# Nanobody mutations against Blastochloris tepida ferredoxin

Target ferredoxin: MPNVTFSSPRLHKDVTVYAVAGDRGTVLALAQKNSIPIPFDCQNGECASCLIEVVPLSDKTMGMDLTEKEKTVLKSLGKITPEEIARAENDDIPPRFRLACQMIVRDQDILVRFSGEPGGA

Starting nanobody, numbered sequentially: QVKLEESGGGLVQAGRSLRLSCAASEHISDNYLLGWFRQAPGKERESVAVIFVDDGFTSYADSVKGRFTISRDNAKKTLYLQMNSLKPEDTAVYYCAALNLNTIFKYSWGQGTQVTVSS

The two are predicted to dock like this:
């Protein structure tokens, strides 16, 4: 059962959420359920408002869900490199920065950092 | 790859304290996350505490908040875990770990040190 820890200047302290097995929602949806103020606008992967930094807290492998539209947004922000894209596509190693509205919660413990400013991570 | 060596484990009574140390083979640059993980018998390895080298931000597992403190000494290339108010459920092999945030490959692990907390 994955633990998702949220950290941000908008939070008094870190908040750890225990995701339920079979909950296939996004990181943004999980944050909303738990009153974690990740900025958002479009919620469909076409804007940068919900940018987050994600750090794995385990060595578990997980499926990759990075789409062309998310890659396009991350490239436009300078938040993803060709090396990160190659590792995501070839080795299922997720990039450091993601859009919370596109990232599916998986069975892997993660730390999510966000700035509280749209597109600021 | 950074080589990591833990020390300071042992047998200790519940309610007591123990300090773990982790020596790194080389200077750890600002692009690293350092941490302590633990694995109890029959369980998966879990994060206990992590520290970002660049800004010193720390994060702790809920089960250890207020009891454990992660810290580092840049001059000595050493990561510490101060464990206070130990409980039997803290019994595990504790691993020092390092992750290069620019690559996000895999953690580099130490060999582990056993901590056993008796009631």
């Amino acid at each position: 059962m994955p633990n998702v820890t949220f950290s941000s200047p908008r939070l008094h302290k870190d908040v750890t959420v225990y995701a339920v097995a079979g909950d296939r929602g996004t990181v943004l949806a999980l944050a909303q359920k738990n009153s974690i103020p990740i900025p958002f606008d479009c919620q469909n992967g076409e804007c940068a408002s919900c940018l987050i930094e994600v750090v794995p807290l385990s060595d578990k492998t997980m499926g990759m869900d990075l789409t062309e539209k998310e890659k396009t947004v991350l490239k436009s922000l300078g938040k993803i490199t060709p090396e990160e894209i190659a590792r995501a596509e070839n080795d299922d190693i997720p990039p450091r920065f993601r859009l919370a509205c596109q990232m599916i919660v998986r069975d892997q413990d993660i730390l999510v950092r966000f700035s509280g400013e749209p597109g600021g991570a | 790859q950074v080589k990591l060596e833990e020390s300071g484990g042992g047998l200790v009574q519940a309610g007591r304290s123990l300090r773990l140390s982790c020596a790194a083979s080389e200077h750890i640059s600002d692009n690293y996350l350092l941490g302590w993980f633990r694995q109890a018998p029959g369980k998966e390895r879990e994060s206990v505490a992590v520290i970002f080298v660049d800004d010193g931000f720390t994060s702790y597992a809920d089960s250890v908040k207020g009891r454990f403190t992660i810290s580092r000494d840049n001059a000595k290339k050493t990561l510490y875990l101060q464990m206070n108010s130990l409980k039997p459920e803290d019994t595990a092999v504790y691993y020092c770990a390092a992750l290069n945030l620019n690559t996000i490959f895999k953690y580099s692990w130490g060999q582990g040190t056993q901590v056993t907390v008796s009631s």

Every structure and binding effect here is inferred by computation, not observed.

## The CDR2 edge and the CDR3 loop

Following p.Phe57Arg, the nanobody is predicted to bind less tightly than the parent, meaning the best design so far. In CDR2, Phe57 packs against target Ser7. Arginine reaches target Pro9 instead and lies near target Arg113, where repulsion may count against it. Framework Trp109 also loses its hydrogen bond to target Asp59.

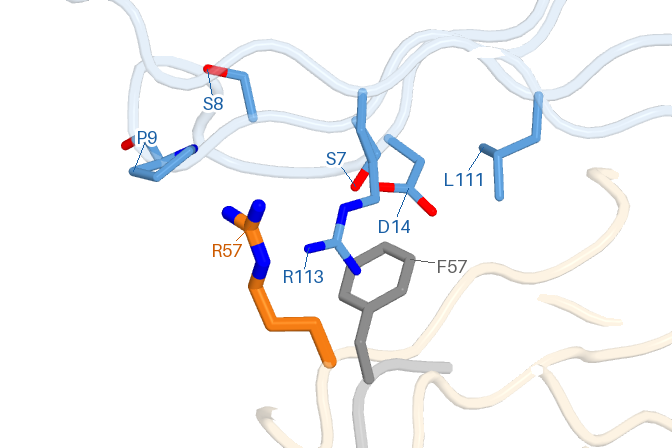
Position 57 in p.Phe57Arg near target Ser7, Pro9 and Arg113, with the old side chain gray, the new one orange and target residues blue. Throughout, dashed lines are the polar contacts of just the one model drawn; the discussion ignores those that don't recur across predictions.

In the p.Thr103Val/p.Tyr107Met variant, predicted recognition is far poorer than in the parent. Both sites are in CDR3: the Thr103 backbone hydrogen-bonds to target Arg87, and Tyr107 to the backbone of target Pro56. Methionine lacks tyrosine's hydroxyl, a plausible cost, but the variant has no reliable binding geometry and either mutation could be responsible.

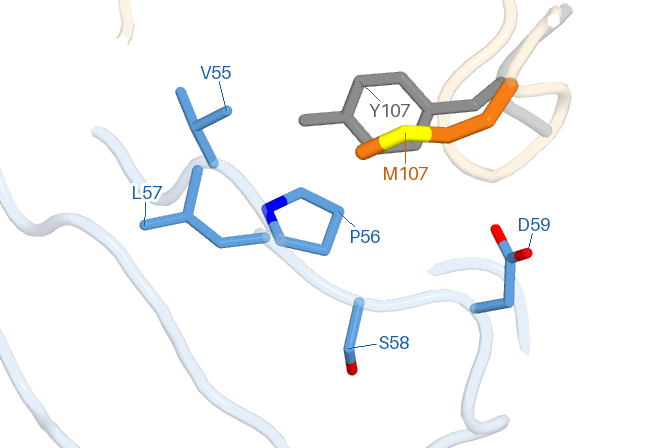
The p.Tyr107Met mutation beside target residues Val55 through Asp59.

With p.Phe57Arg/p.Thr103Asn, the nanobody is likely on par with the parent, which stays. This time Arg57 hydrogen-bonds to target Ser7 and the Ser8 backbone and forms a salt bridge with target Asp14, while binder Ile104 gains packing on target Arg96. Losses may offset this: Asn103 only grazes target Arg87, binder Ser59 leaves target Leu111, and binder Trp109 leaves target Asp59.

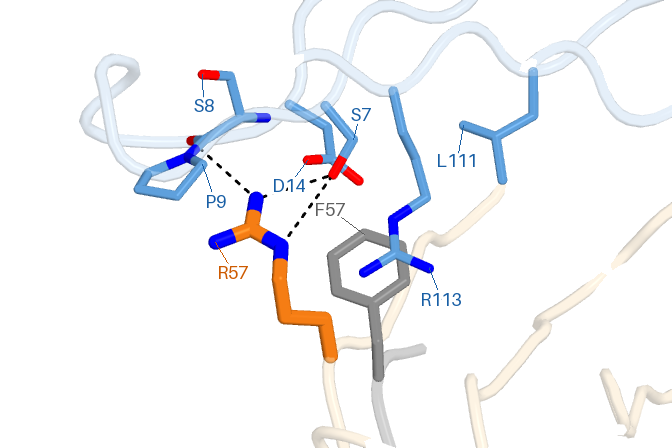
The p.Phe57Arg mutation with target Ser7, Ser8, Asp14 and Arg113.

The p.Phe105Arg variant is predicted to be the stronger binder and becomes the parent. In CDR3, Phe105 rests on target Ile93. Arginine instead hydrogen-bonds to the backbones of target Val54 and Pro94 and packs along target Arg96. Backbone carbonyls are good partners for its guanidinium group, which probably explains why it suits this spot despite the positive neighbor.

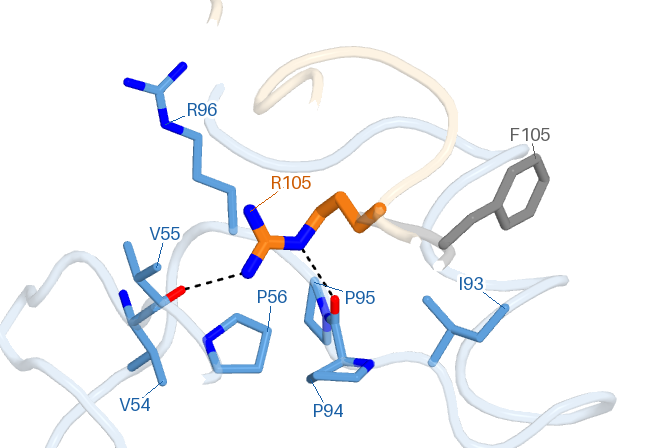
The p.Phe105Arg mutation among target Val54, Ile93, Pro94 and Arg96.

The p.Ile104Trp variant probably binds about as well as this new parent and is not kept. Ile104 hardly reaches target Arg87, whereas the large indole packs against both Arg87 and target Ile93. Covering more surface here brings no evident benefit.

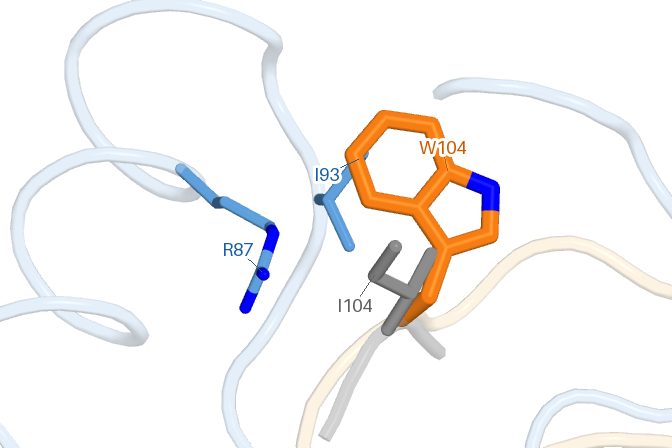
The p.Ile104Trp mutation next to target Arg87 and Ile93.

## The strands around target Val55 and Leu111

Following p.Leu101Lys, binding is expected to weaken. Leu101 in CDR3 packs on target Val55 and Arg96. Lysine keeps the Arg96 contact and forms a salt bridge with target Glu53, but brings its charge close to target Arg96 and Arg113. It also gives up Val55, which binder Leu33 now touches. The salt bridge apparently cannot pay for the repulsion and the lost leucine packing.

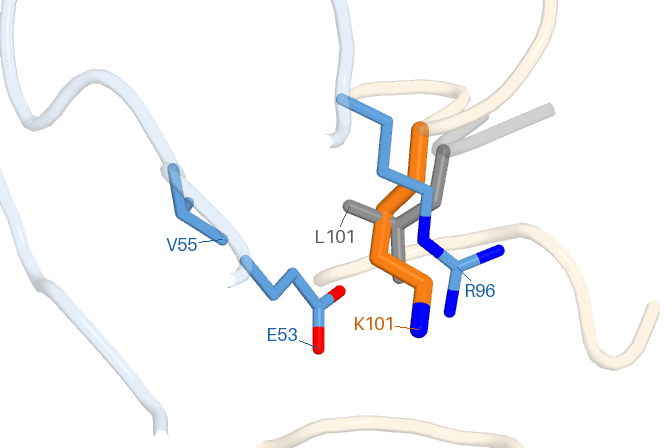
The p.Leu101Lys mutation with target Glu53, Val55 and Arg96.

In the p.Ser59Pro/p.Leu99Tyr variant, modelled recognition roughly equals the parent's, so neither mutation carries forward. Proline in CDR2 packs on target Leu111 as serine does. Tyrosine in CDR3 keeps leucine's contact with target Pro56 and adds Val55. Both seem tolerated, at least together.

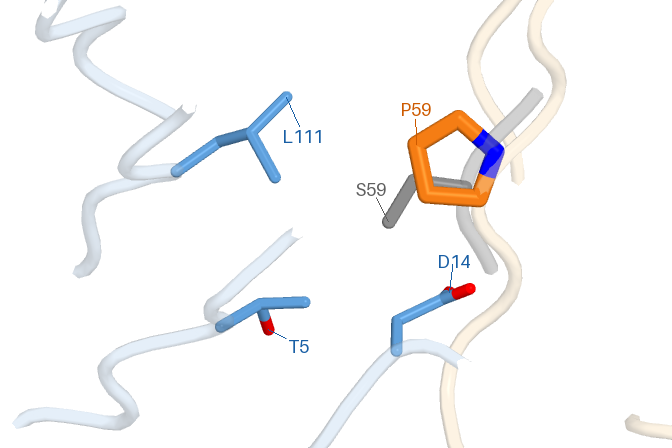
The p.Ser59Pro mutation near target Thr5, Asp14 and Leu111.

The p.Phe52Leu/p.Lys106Tyr pair likely gives a far poorer binder. The Phe52 ring in CDR2 spans target Val55, Leu111 and Arg113. The smaller leucine retains only Arg113, and binder Ser59 also loses Leu111. Neither residue at CDR3 position 106 makes a steady contact, so lost hydrophobic packing is the simpler explanation, though the mutations are not separated.

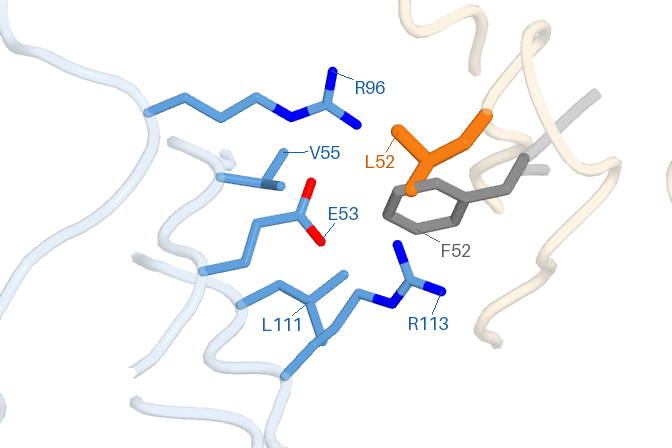
The p.Phe52Leu mutation facing target Val55, Leu111 and Arg113.

The p.Leu33Arg variant is computed to be much the weaker binder. Leu33 in CDR1 only brushes target Val55. Arginine forms a salt bridge with target Glu53 but sits near target Arg96, and binder Asn102 loses its hydrogen bond to that residue. As with Lys101, pairing with Glu53 seems a bad bargain when it crowds a target arginine.

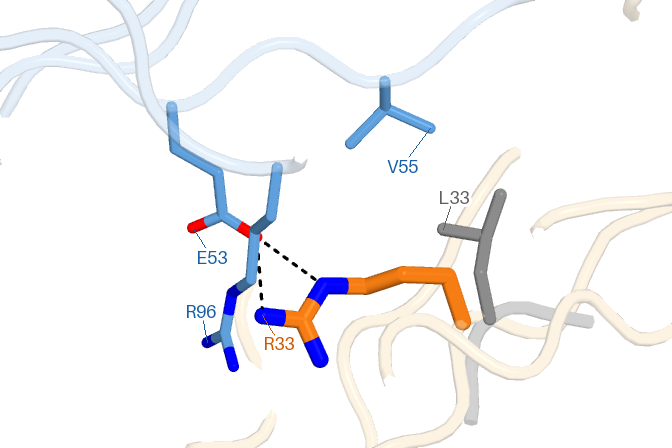
The p.Leu33Arg mutation with target Glu53, Val55 and Arg96.

## The contacts with target Arg113 and Arg87

Made on the Arg105 parent, p.Phe57Arg probably leaves binding about equal and is not kept. Phe57 here packs on target Ser7 and Arg113. Arginine trades that for a hydrogen bond to Ser7 and a like charge near Arg113. That bond, absent in the first design, may offset the repulsion.

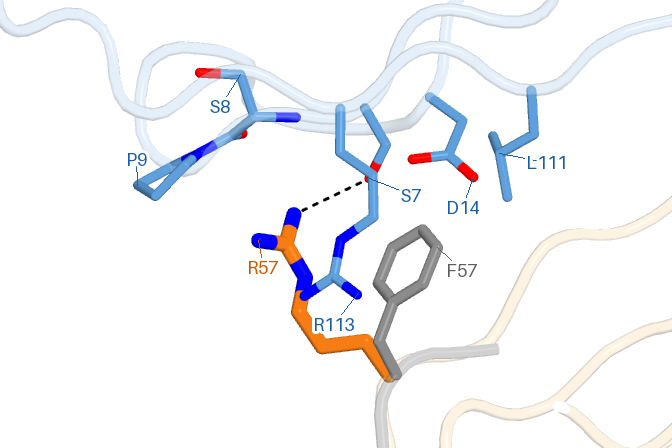
The p.Phe57Arg mutation beside target Ser7, Asp14 and Arg113.

Following p.Phe57Gly/p.Thr103Ser, the nanobody is predicted to bind more tightly, and both mutations carry forward. Glycine gives up the ring's packing and scarcely meets target Arg113. Ser103 hydrogen-bonds to target Arg87, which threonine held through its backbone. Binder Ile104 now packs on target Pro56, Ile93 and Arg96, while binder Arg105 loses its bonds to the Val54 and Pro94 backbones. CDR3 appears to resettle, but neither mutation can be credited alone.

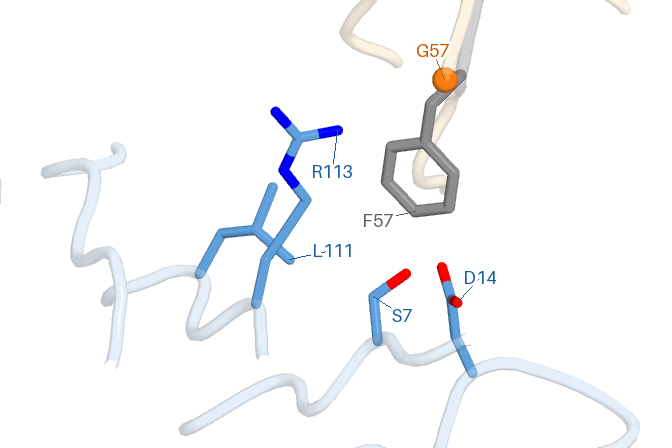
The p.Phe57Gly mutation near target Ser7, Leu111 and Arg113.

## The target's Pro56 to Asp59 stretch and its surroundings

In the p.Leu99Asp/p.Tyr107Leu variant, predicted recognition is far poorer, with no dependable docked structure. In the parent, Leu99 packs on target Pro56. Tyr107 hydrogen-bonds to the Pro56 backbone, packs on target Ser58 and Asp59, and bonds to Asp59 through its own backbone. Losing the phenol ring could be costly, as could placing a carboxylate against proline.

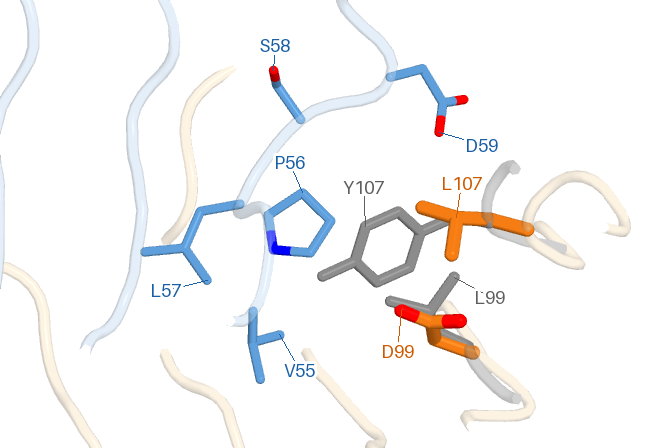
The p.Leu99Asp/p.Tyr107Leu variant laid onto the parent's pose, with target Val55 through Asp59.

With p.Ser103Leu/p.Tyr107Asn, the result is likely a much poorer binder, again without a credible pose. Leucine has no hydroxyl to offer target Arg87, and asparagine, though polar, lacks tyrosine's reach and flat packing surface. Tyr107 is the common thread in the designs that lose their pose, although it never changes alone.

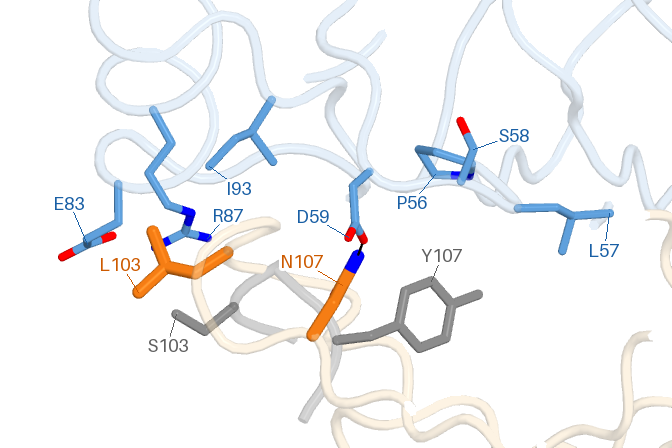
The p.Ser103Leu/p.Tyr107Asn mutations with target Pro56 through Asp59 and Arg87.

The p.Phe52Tyr/p.Lys106Tyr variant is expected to be weaker than the parent. Tyr52 keeps target Leu111 and Arg113 but exchanges Val55 for Glu53, and Tyr106 loses the packing on target Asp59 that Lys106 has in this parent. Binder Leu99 and Ile104 leave target Pro56, and binder Leu101 leaves Val55. New contacts, from binder Arg45 to target Asp59, Asp62 to Thr16 and Arg105 to the Val54 backbone, apparently do not make up for that hydrophobic loss.

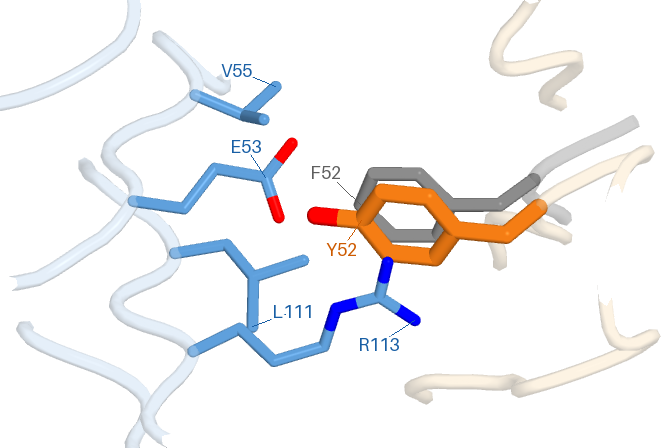
The p.Phe52Tyr mutation with target Glu53, Val55, Leu111 and Arg113.

The p.Val50Leu/p.Ile104Gln variant probably binds about equally, leaving the parent in place. Either residue at CDR2 position 50 only skims target Leu57 and Leu111. Gln104 keeps target Arg96 but swaps packing on Pro56 and Ile93 for hydrogen bonds to the Val54, Pro94 and Pro95 backbones. The backbones of binder Asn102 and Ser103 gain bonds to target Arg87, while framework Phe37 loses target Leu57. The trade looks even.

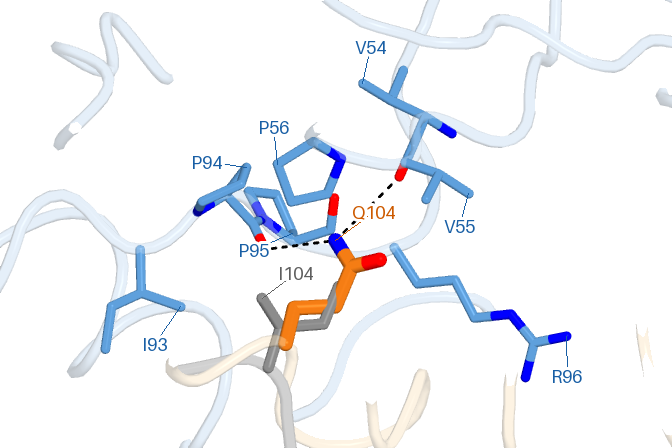
The p.Ile104Gln mutation among target Val54, Pro94, Pro95 and Arg96.

Following p.Leu99Gln/p.Ile104Tyr, binding is predicted to tighten, and both mutations are kept. Gln99 replaces packing on target Pro56 with a hydrogen bond to its backbone. Tyr104 leaves target Pro56, Ile93 and Arg96 to lie against Arg87, which the backbones of binder Asn102 and Ser103 now bond. Binder Arg105 moves away from the like-charged Arg87, giving up a salt bridge to target Asp91 and regaining the Val54 backbone. This better matching of partners may explain the gain, which belongs to the pair.

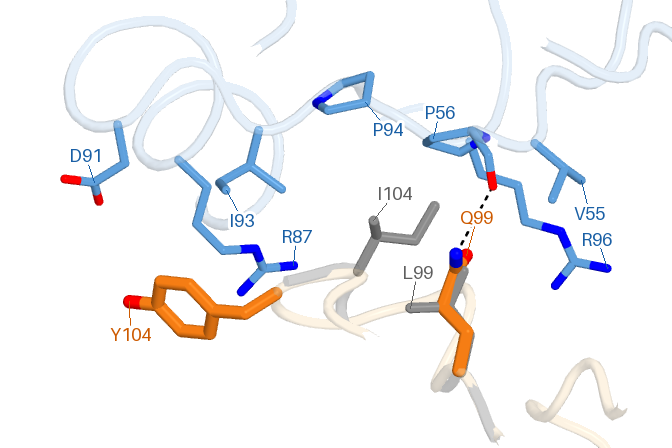
The p.Leu99Gln/p.Ile104Tyr mutations with target Pro56, Arg87, Ile93 and Arg96.

## The interface as a whole

The best design carries p.Phe57Gly/p.Leu99Gln/p.Thr103Ser/p.Ile104Tyr/p.Phe105Arg. It is predicted to bind far better than the starting nanobody, with a confidently modelled interface.

Its sequence: QVKLEESGGGLVQAGRSLRLSCAASEHISDNYLLGWFRQAPGKERESVAVIFVDDGGTSYADSVKGRFTISRDNAKKTLYLQMNSLKPEDTAVYYCAAQNLNSYRKYSWGQGTQVTVSS

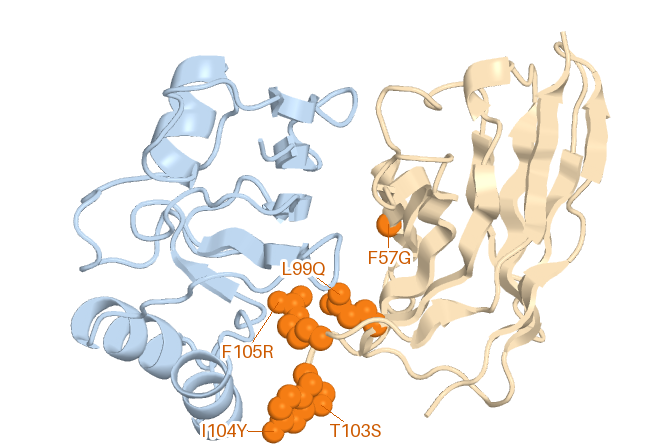
The final complex, with the target pale blue, the binder pale orange and side chains that differ from the start as orange spheres.

The predictions favor hydrophobic cover over target Val55 and Leu111, supplied by binder Phe52 and Leu101, together with hydrogen bonds to the target's exposed backbone. Binder Gln99 and Tyr107 bond to Pro56, and Arg105, the only mutation that helps when made alone, bonds to Val54, Pro94 and Pro95.

Target Arg87 is met by a small polar residue at binder position 103 and an aromatic at 104, while binder Asp54 and Asp55 pair with target Arg96 and Arg113. The framework contributes too, with Phe37 on target Leu57, Glu44 on Lys60 and Trp109 on Asp59. Position 57 does not seem to need a large side chain.

The predictions argue against positive charges at binder positions 33 and 101, even when they reach target Glu53. They also discourage replacing Tyr107 or Phe52, though that evidence comes only from paired mutations.